User: What chemical problem does a nanobody face on the DUF1499 domain-containing protein from Aquisalinus?

Model: The site mixes greasy and charged side chains along a helix flanked by loops. A binder must cover the nonpolar patches without burying charges that lack partners. Every structure and binding outcome here is computed, not measured.

User: Here is the target: MIDFLTFTRPSRPNNYLACTEEHCPKAGCDLPAPVFDVPLAQLVEAWEALIAEQPRLEETARSSDGWQREYVQRTRFLHLPDTITVRFVAGEEGGLPATRVLLHSQARYGYYDFGVNKQRVLGWLADLERRLPLK

And the starting nanobody: QVQLVESGGGLVQAGGSLRLSCAASGFTSNIVVYWWYRQAPGKEREWVAAIFVRSGRTWYADSVKGRFTISRDNAKNTVYLQMNSLKPEDTAVYYCNVDVRVSSFELKEYWGQGTQVTVSA

Backbone model:
């Protein structure tokens, strides 16, 4: 499973990373890791509901604290594996509970992913946001 | 198809302010998120800020946090980037980008043509 603090990314256009300079100091981020204005447990509950709806997806690893998880999703026709790693980071914004999501998606094989990993990261973050209460 | 038109760019002195606009038209009902990106001469394009359509949640690059504010006019499918305390390092072409949901598992992105921002010392 990825260690975000030591992680380096290949320069190949076959992955997408939502992170911060603090959490991924050795990798360039494609997207700032979002911060959601909810406690960690509430965000993880929404995440688990989102994950349960995804086709051809298996959880393959989980950290001992339970806040980092690894998944493999296989493409529909060629069954090619993509590895997804999420880390939930509890914090605060303005004195209120807030949770940051680190998210990496990478094709295991091939040089190009044709935007699949970007689409997954953005789509899953949008679906996660949709499952949270409006402000 | 979604069309994006940016406006509001120009020349401003360091410490000044500008407000960029991105007007979206076409099939805009399925826009999920608006992005602002920028590209300085000789550099790679970088993201700047984002706003989610459903909730209004916003995100910023560390280099602009506290100086730039992204906002959206719900009625007009228009997104703004208010840029305060501008620095010469903010000089770039600024691009609007959207992700549009086209199916349960697919987003399609669209880009605007960009608007030039030049910050003089």
């Amino acid at each position: 499973m990825i260690d975000f603090l030591t992680f380096t990314r290949p320069s190949r256009p076959n992955n997408y990373l939502a992170c911060t300079e603090e959490h991924c100091p050795k990798a360039g981020c494609d997207l700032p890791a979002p911060v959601f204005d909810v406690p960690l447990a509430q965000l993880v509950e929404a995440w688990e509901a989102l994950i349960a709806e995804q086709p051809r997806l298996e959880e393959t690893a989980r950290s001992s604290d339970g806040w980092q998880r690894e998944y493999v999703q296989r493409t529909r026709f060629l069954h090619l594996p993509d590895t997804i790693t999420v880390r939930f980071v509890a914090g605060e914004e303005g004195g209120l509970p807030a949770t940051r999501v680190l998210l990496h998606s990478q094709a295991r094989y091939g040089y190009y992913d044709f935007g699949v990993n970007k689409q997954r990261v953005l789509g899953w973050l949008a679906d996660l946001e949709r499952r949270l209460p409006l402000k | 198809q979604v069309q994006l038109v940016e406006s509001g760019g120009g020349l401003v002195q360091a410490g000044g302010s500008l407000r960029l606009s991105c007007a979206a038209s076409g099939f805009t009902s399925n826009i999920v998120v608006y992005w602002w990106y920028r590209q300085a001469p000789g550099k790679e394009r970088e993201w700047v800020a984002a706003i989610f359509v459903r909730s209004g949640r916003t995100w910023y690059a560390d280099s602009v946090k506290g100086r730039f504010t992204i906002s959206r006019d719900n009625a007009k499918n228009t997104v703004y980037l208010q840029m305060n305390s501008l620095k010469p390092e903010d000089t770039a072409v600024y691009y609007c980008n959207v992700d549009v949901r086209v199916s349960s598992f697919e987003l399609k992105e669209y880009w605007g043509q960009g608007t030039q921002v030049t910050v003089s010392a």

Numbering is sequential along each chain, not by an antibody scheme. Each step mutates the binder, starting from the best design so far, and only improvements are kept. Does serine in place of Arg57, with glycine in place of Glu106, weaken binding?

Model: Yes, predicted binding is far weaker, with no reliable pose. Arg57, in CDR2, forms salt bridges with target Asp37 and Glu129, whereas Glu106 only grazes the target. The lost charge is the likelier cause, but this step cannot separate the two.

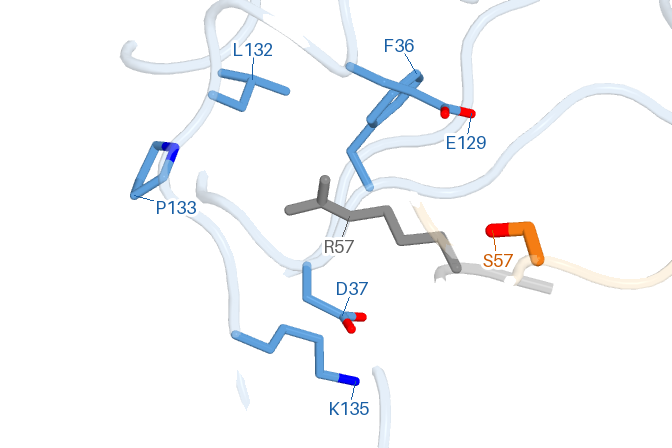
Serine in place of Arg57 near target Asp37 and Glu129, with the old side chain gray, the new one orange and target residues blue. Dashes in these pictures mark polar contacts in a single prediction; the discussion ignores those that don't recur across predictions.

User: Does glycine in place of Ser55 hold the target more firmly?

Model: No, less firmly in the prediction, and the pose becomes uncertain. Ser55 hydrogen-bonds to target Glu129, and glycine has no hydroxyl to offer.

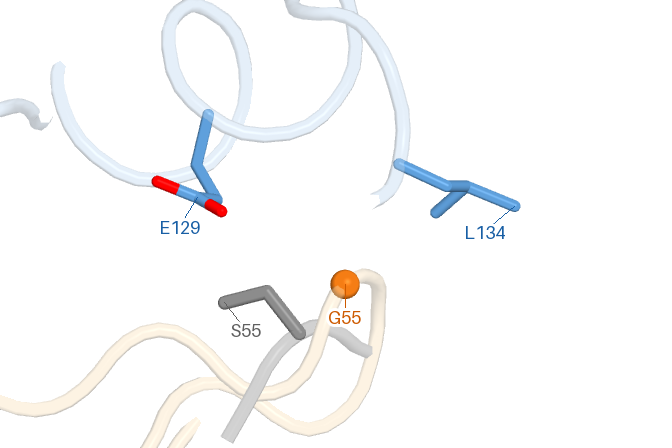
Glycine in place of Ser55, near target Glu129 and Leu134.

User: Briefly, what should serine in place of Phe105 do?

Model: It is expected to diminish binding, leaving no dependable pose. This CDR3 ring rests against target Pro55, a nonpolar contact that small, polar serine probably cannot sustain.

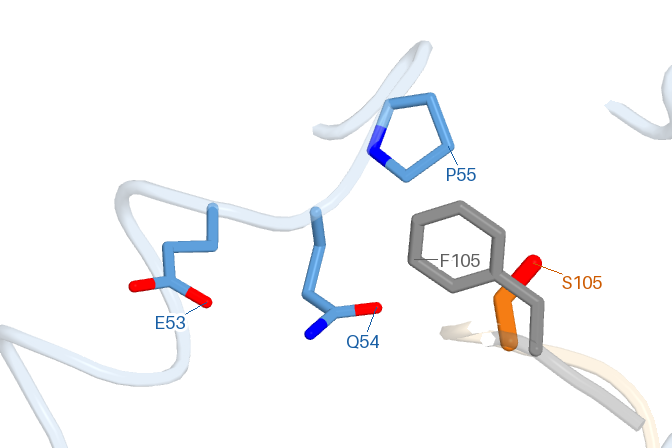
Serine in place of Phe105, near target Gln54 and Pro55.

User: Characterise phenylalanine in place of Trp35, with methionine in place of Arg54.

Model: Strongly unfavourable in the model, with no settled pose. Trp35, in CDR1, covers target Leu31 and Leu122, while Arg54 pairs with target Glu129 and hydrogen-bonds to the backbone there. A ring shrinks and a charge disappears together, so the blame is unassigned.

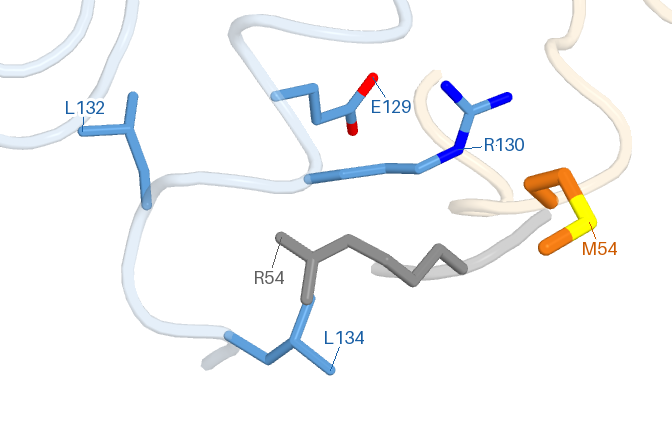
Methionine in place of Arg54, near target Glu129, Arg130 and Leu134.

User: Compared with the best design so far, does asparagine in place of Asp99 improve binding?

Model: Yes, predicted binding improves, and the mutation is kept. Either residue only brushes target Leu122, though binder Trp59 gains contact with target Pro32. A neutral amide may be cheaper to shield from water than a carboxylate.

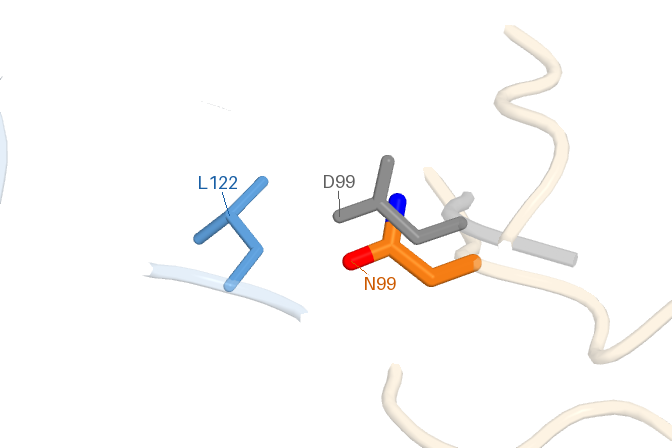
Asparagine in place of Asp99, beside target Leu122.

User: Is the variant with glutamine in place of Phe52 and valine in place of Ser104 predicted to be better?

Model: No, predicted far worse, without a credible pose. Phe52 lies against target Ala126 and Glu129, while Ser104 is peripheral. Trading that ring for a polar chain plausibly hurts, though valine may contribute.

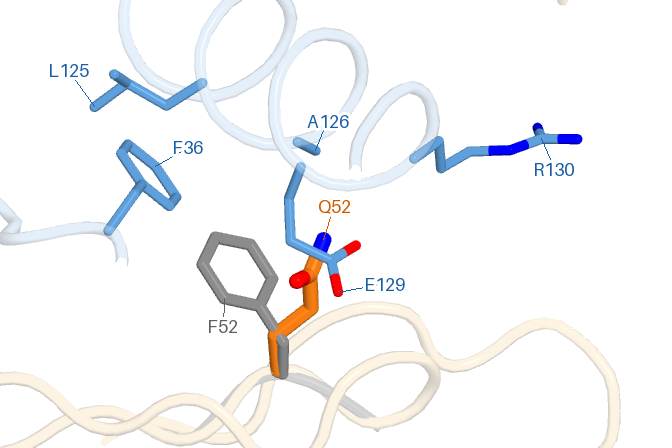
Glutamine in place of Phe52, overlaid on the earlier pose near target Ala126 and Glu129.

User: Does threonine in place of Ser55, with leucine in place of Arg101, weaken binding?

Model: Yes, greatly in the prediction, and no clear pose emerges. Leucine cannot replace Arg101's salt bridge to target Asp127. Threonine keeps a hydroxyl but adds a methyl beside target Glu129, so either could matter.

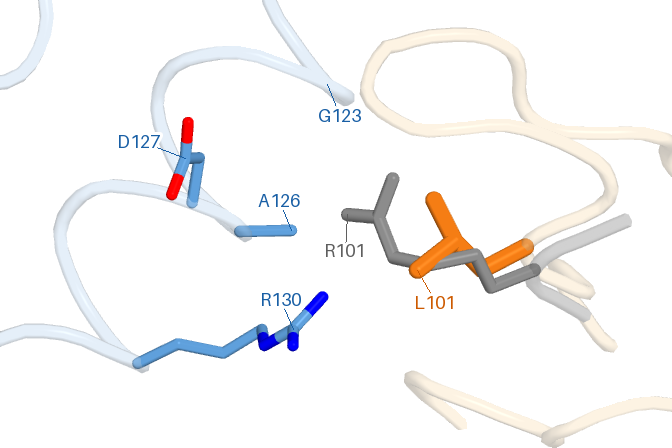
Leucine in place of Arg101, near target Asp127 and Arg130.

User: Does serine in place of Arg57, on its own, give a firmer hold?

Model: No, the modelled hold is far looser and the pose unreliable. This step isolates the arginine. Serine is short and neutral, presumably unable to replace its salt bridges or its hydrogen bond to the backbone of target Pro133.

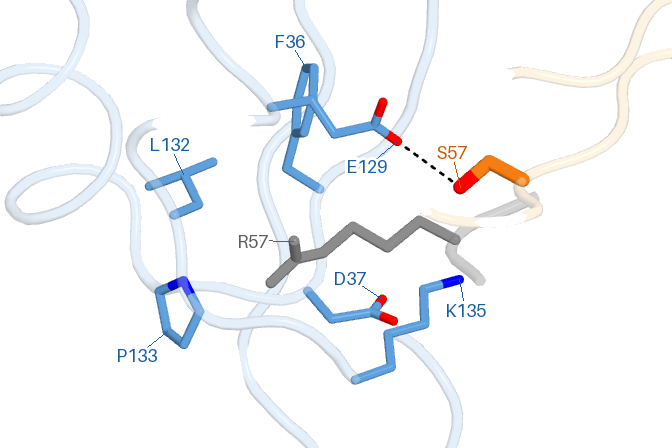
Serine in place of Arg57, near target Asp37, Glu129 and Pro133.

User: What is expected from glycine in place of Ser104, with aspartate in place of Glu109?

Model: Diminished binding is expected. Aspartate keeps the salt bridge to target Lys118, but binder Phe105 slips off target Pro55 toward Glu53 and Gln54. A more flexible CDR3 or the shorter acid could be responsible.

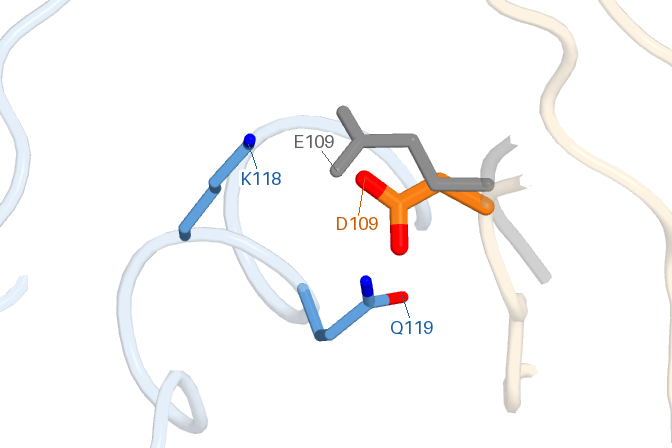
Aspartate in place of Glu109, near target Lys118 and Gln119.

User: Characterise methionine in place of Tyr34, with aspartate in place of Asn99.

Model: Strongly unfavourable, as computed. Restoring aspartate undoes the earlier gain, but the loss is larger than that, implicating methionine too. Neither tyrosine nor methionine at 34 steadily touches the target, so the contacts leave this unexplained.

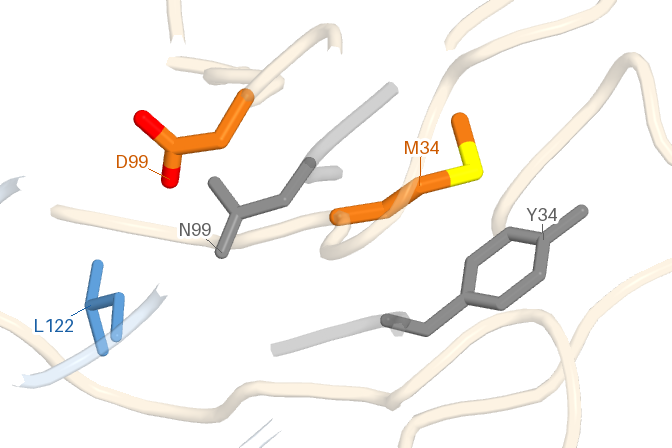
Methionine in place of Tyr34 and aspartate in place of Asn99, with target Leu122.

User: Does aspartate in place of Arg101 improve on the best design so far?

Model: No, predicted binding declines sharply. Arginine pairs with target Asp127 but sits near the like-charged target Arg130. Aspartate pairs with Arg130 instead, yet brings negative charge toward Asp127, which may outweigh the new bridge.

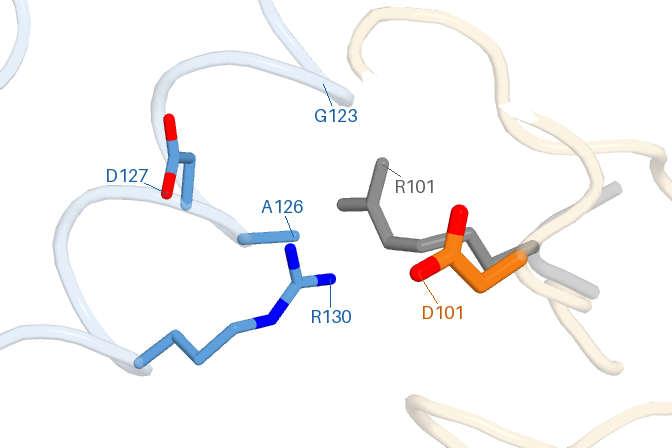
Aspartate in place of Arg101, near target Asp127 and Arg130.

User: Is glycine in place of Arg54, with proline in place of Phe105, predicted to be better?

Model: Yes, predicted far better, and both are kept. Glycine gives up the arginine's salt bridge and backbone hydrogen bonds, while proline still meets target Pro55. The pose shifts: binder Trp35 and Tyr37 engage target Lys118, Phe52 reaches target Leu31, and Arg57 leaves target Asp37. Less bulk and a stiffer CDR3 may allow a closer fit, but neither mutation can be credited alone.

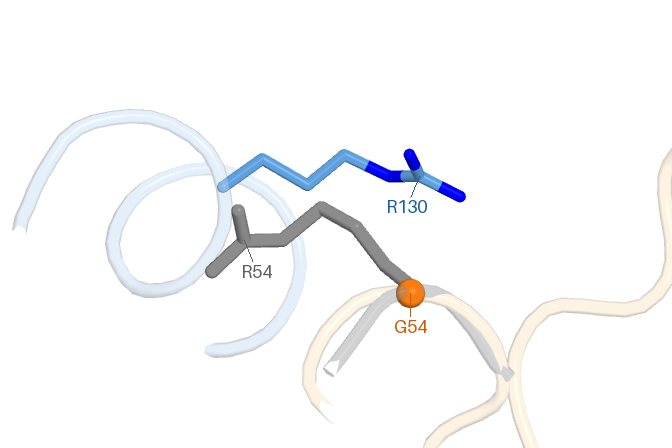
Glycine in place of Arg54 near target Arg130, with the old binder overlaid on the new pose.

User: Does methionine in place of Trp59, with isoleucine in place of Ser104, weaken binding?

Model: No, predicted binding is about unchanged, so neither is kept. Methionine retains contact with target Leu31 and Pro32 but loses Leu122, which binder Leu107 picks up. Isoleucine stays at the rim. A flexible nonpolar chain seems tolerable at 59, at least in this pairing.

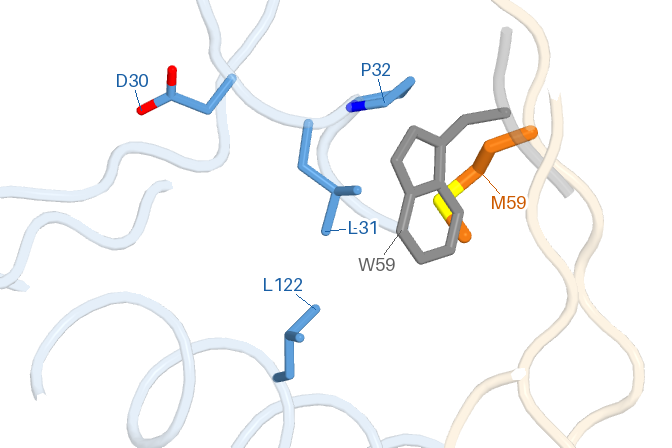
Methionine in place of Trp59, near target Leu31, Pro32 and Leu122.

User: Does lysine in place of Arg57, with threonine in place of Ser104, bind more firmly?

Model: No, far less firmly in the model, with no trustworthy pose. Arg57 now links target Glu129 with the backbone of target Pro32. Lysine keeps the charge but lacks the broad guanidinium group, which may be needed to span both. Threonine's share is unknown.

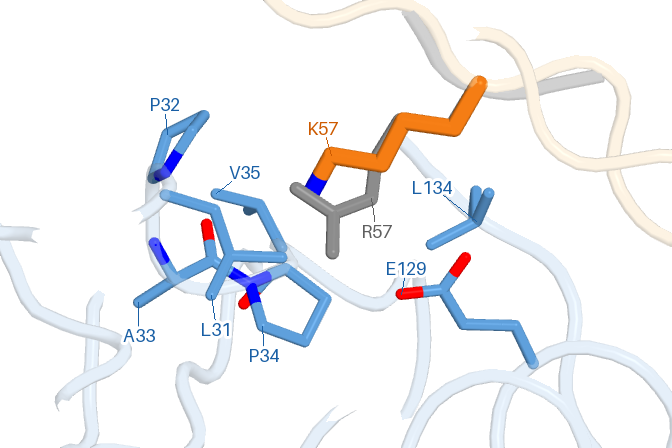
Lysine in place of Arg57, overlaid on the earlier pose near target Pro32 and Glu129.

User: Briefly, what should serine in place of Val32 do?

Model: It is expected to diminish binding greatly, and the pose is left in doubt. Val32 only skims target Leu122 and Ala126, too little to explain this. It may help shape CDR1 or support neighbouring side chains.

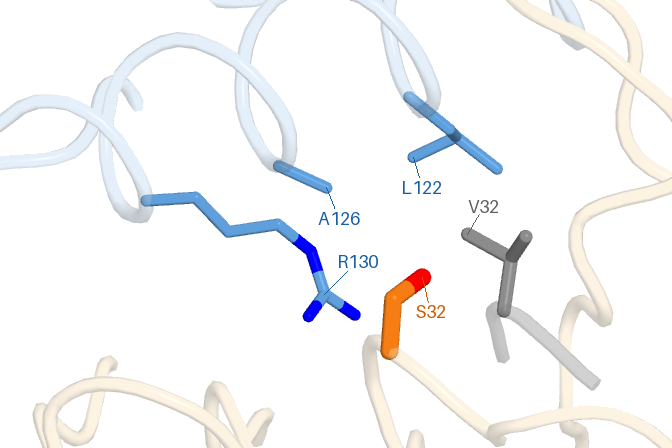
Serine in place of Val32, near target Leu122 and Ala126.

User: Characterise glutamate in place of Pro105.

Model: Strongly unfavourable in the prediction. Glutamate still contacts target Pro55 and adds a salt bridge to target Arg56, but binder Phe52 loses target Leu31, and binder Arg57 loses its backbone hydrogen bond. Together with the serine result, this suggests position 105 prefers a nonpolar ring.

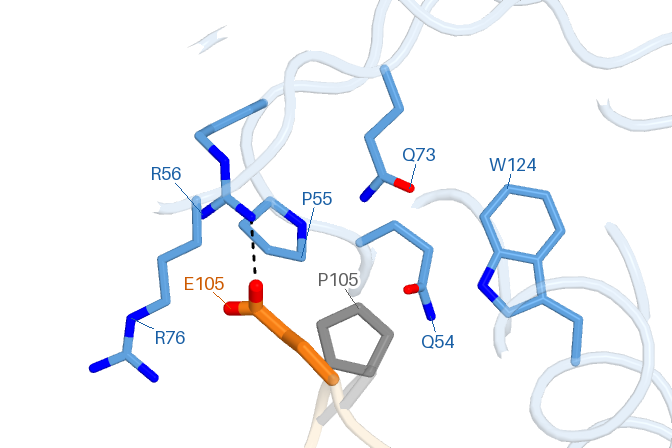
Glutamate in place of Pro105, near target Pro55 and Arg56.

User: Does alanine in place of Phe52, with tyrosine in place of Leu107, improve on the best design so far?

Model: No, predicted binding falls steeply, with no convincing pose. Phe52 now covers target Leu31, Leu122, Leu125 and Ala126, so alanine probably leaves a cavity. Tyrosine might also disturb the backbone hydrogen bond from Leu107 to target Gln119.

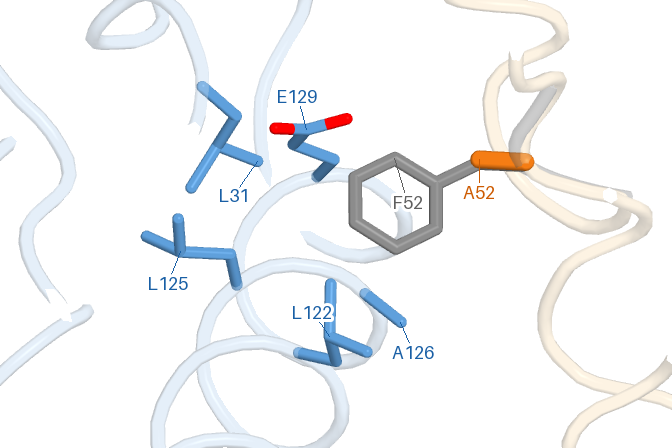
Alanine in place of Phe52, overlaid on the earlier pose near target Leu31, Leu122 and Leu125.

User: Is serine in place of Arg57, with arginine in place of Glu106, predicted to be better?

Model: No, predicted far worse, and the pose is unresolved. Glu106 hardly meets target Gln119, so an arginine there is unlikely to replace Arg57's bridge to target Glu129, and may carry its own cost.

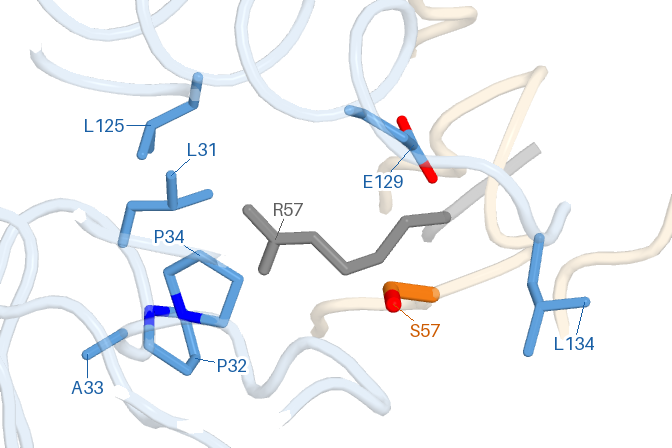
Serine in place of Arg57, near target Pro32, Pro34 and Glu129.

User: Which design is best overall?

Model: The one carrying Gly54, Asn99 and Pro105, predicted to bind far better than the start, with a confidently modelled interface.

Its sequence is: QVQLVESGGGLVQAGGSLRLSCAASGFTSNIVVYWWYRQAPGKEREWVAAIFVGSGRTWYADSVKGRFTISRDNAKNTVYLQMNSLKPEDTAVYYCNVNVRVSSPELKEYWGQGTQVTVSA

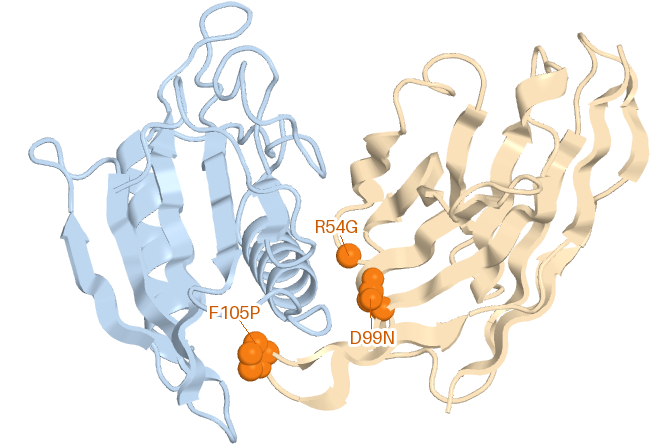
The final complex, with the target pale blue, the binder pale orange and side chains differing from the start as orange spheres.

User: What does this target want from a binder?

Model: The predictions favour nonpolar cover over target Leu31, Leu122 and Leu125, supplied by binder Phe52, Trp35 and Trp59, with methionine possibly acceptable at 59. Around that patch, they favour binder Arg57 and the Ser55 hydroxyl facing target Glu129, and binder Arg101 facing target Asp127. Binder Tyr37 and the Leu107 backbone add hydrogen bonds to target Lys118 and Gln119, though neither is tested alone.

They also favour neutral Asn99 in the binder, Gly54 together with Pro105, and retaining Val32 despite its light contact. They disfavour replacing Arg57, putting an acid at 101 or a polar side chain at 105, and probably giving up the ring at 52. A new salt bridge is no guarantee of better predicted binding when it costs contacts elsewhere.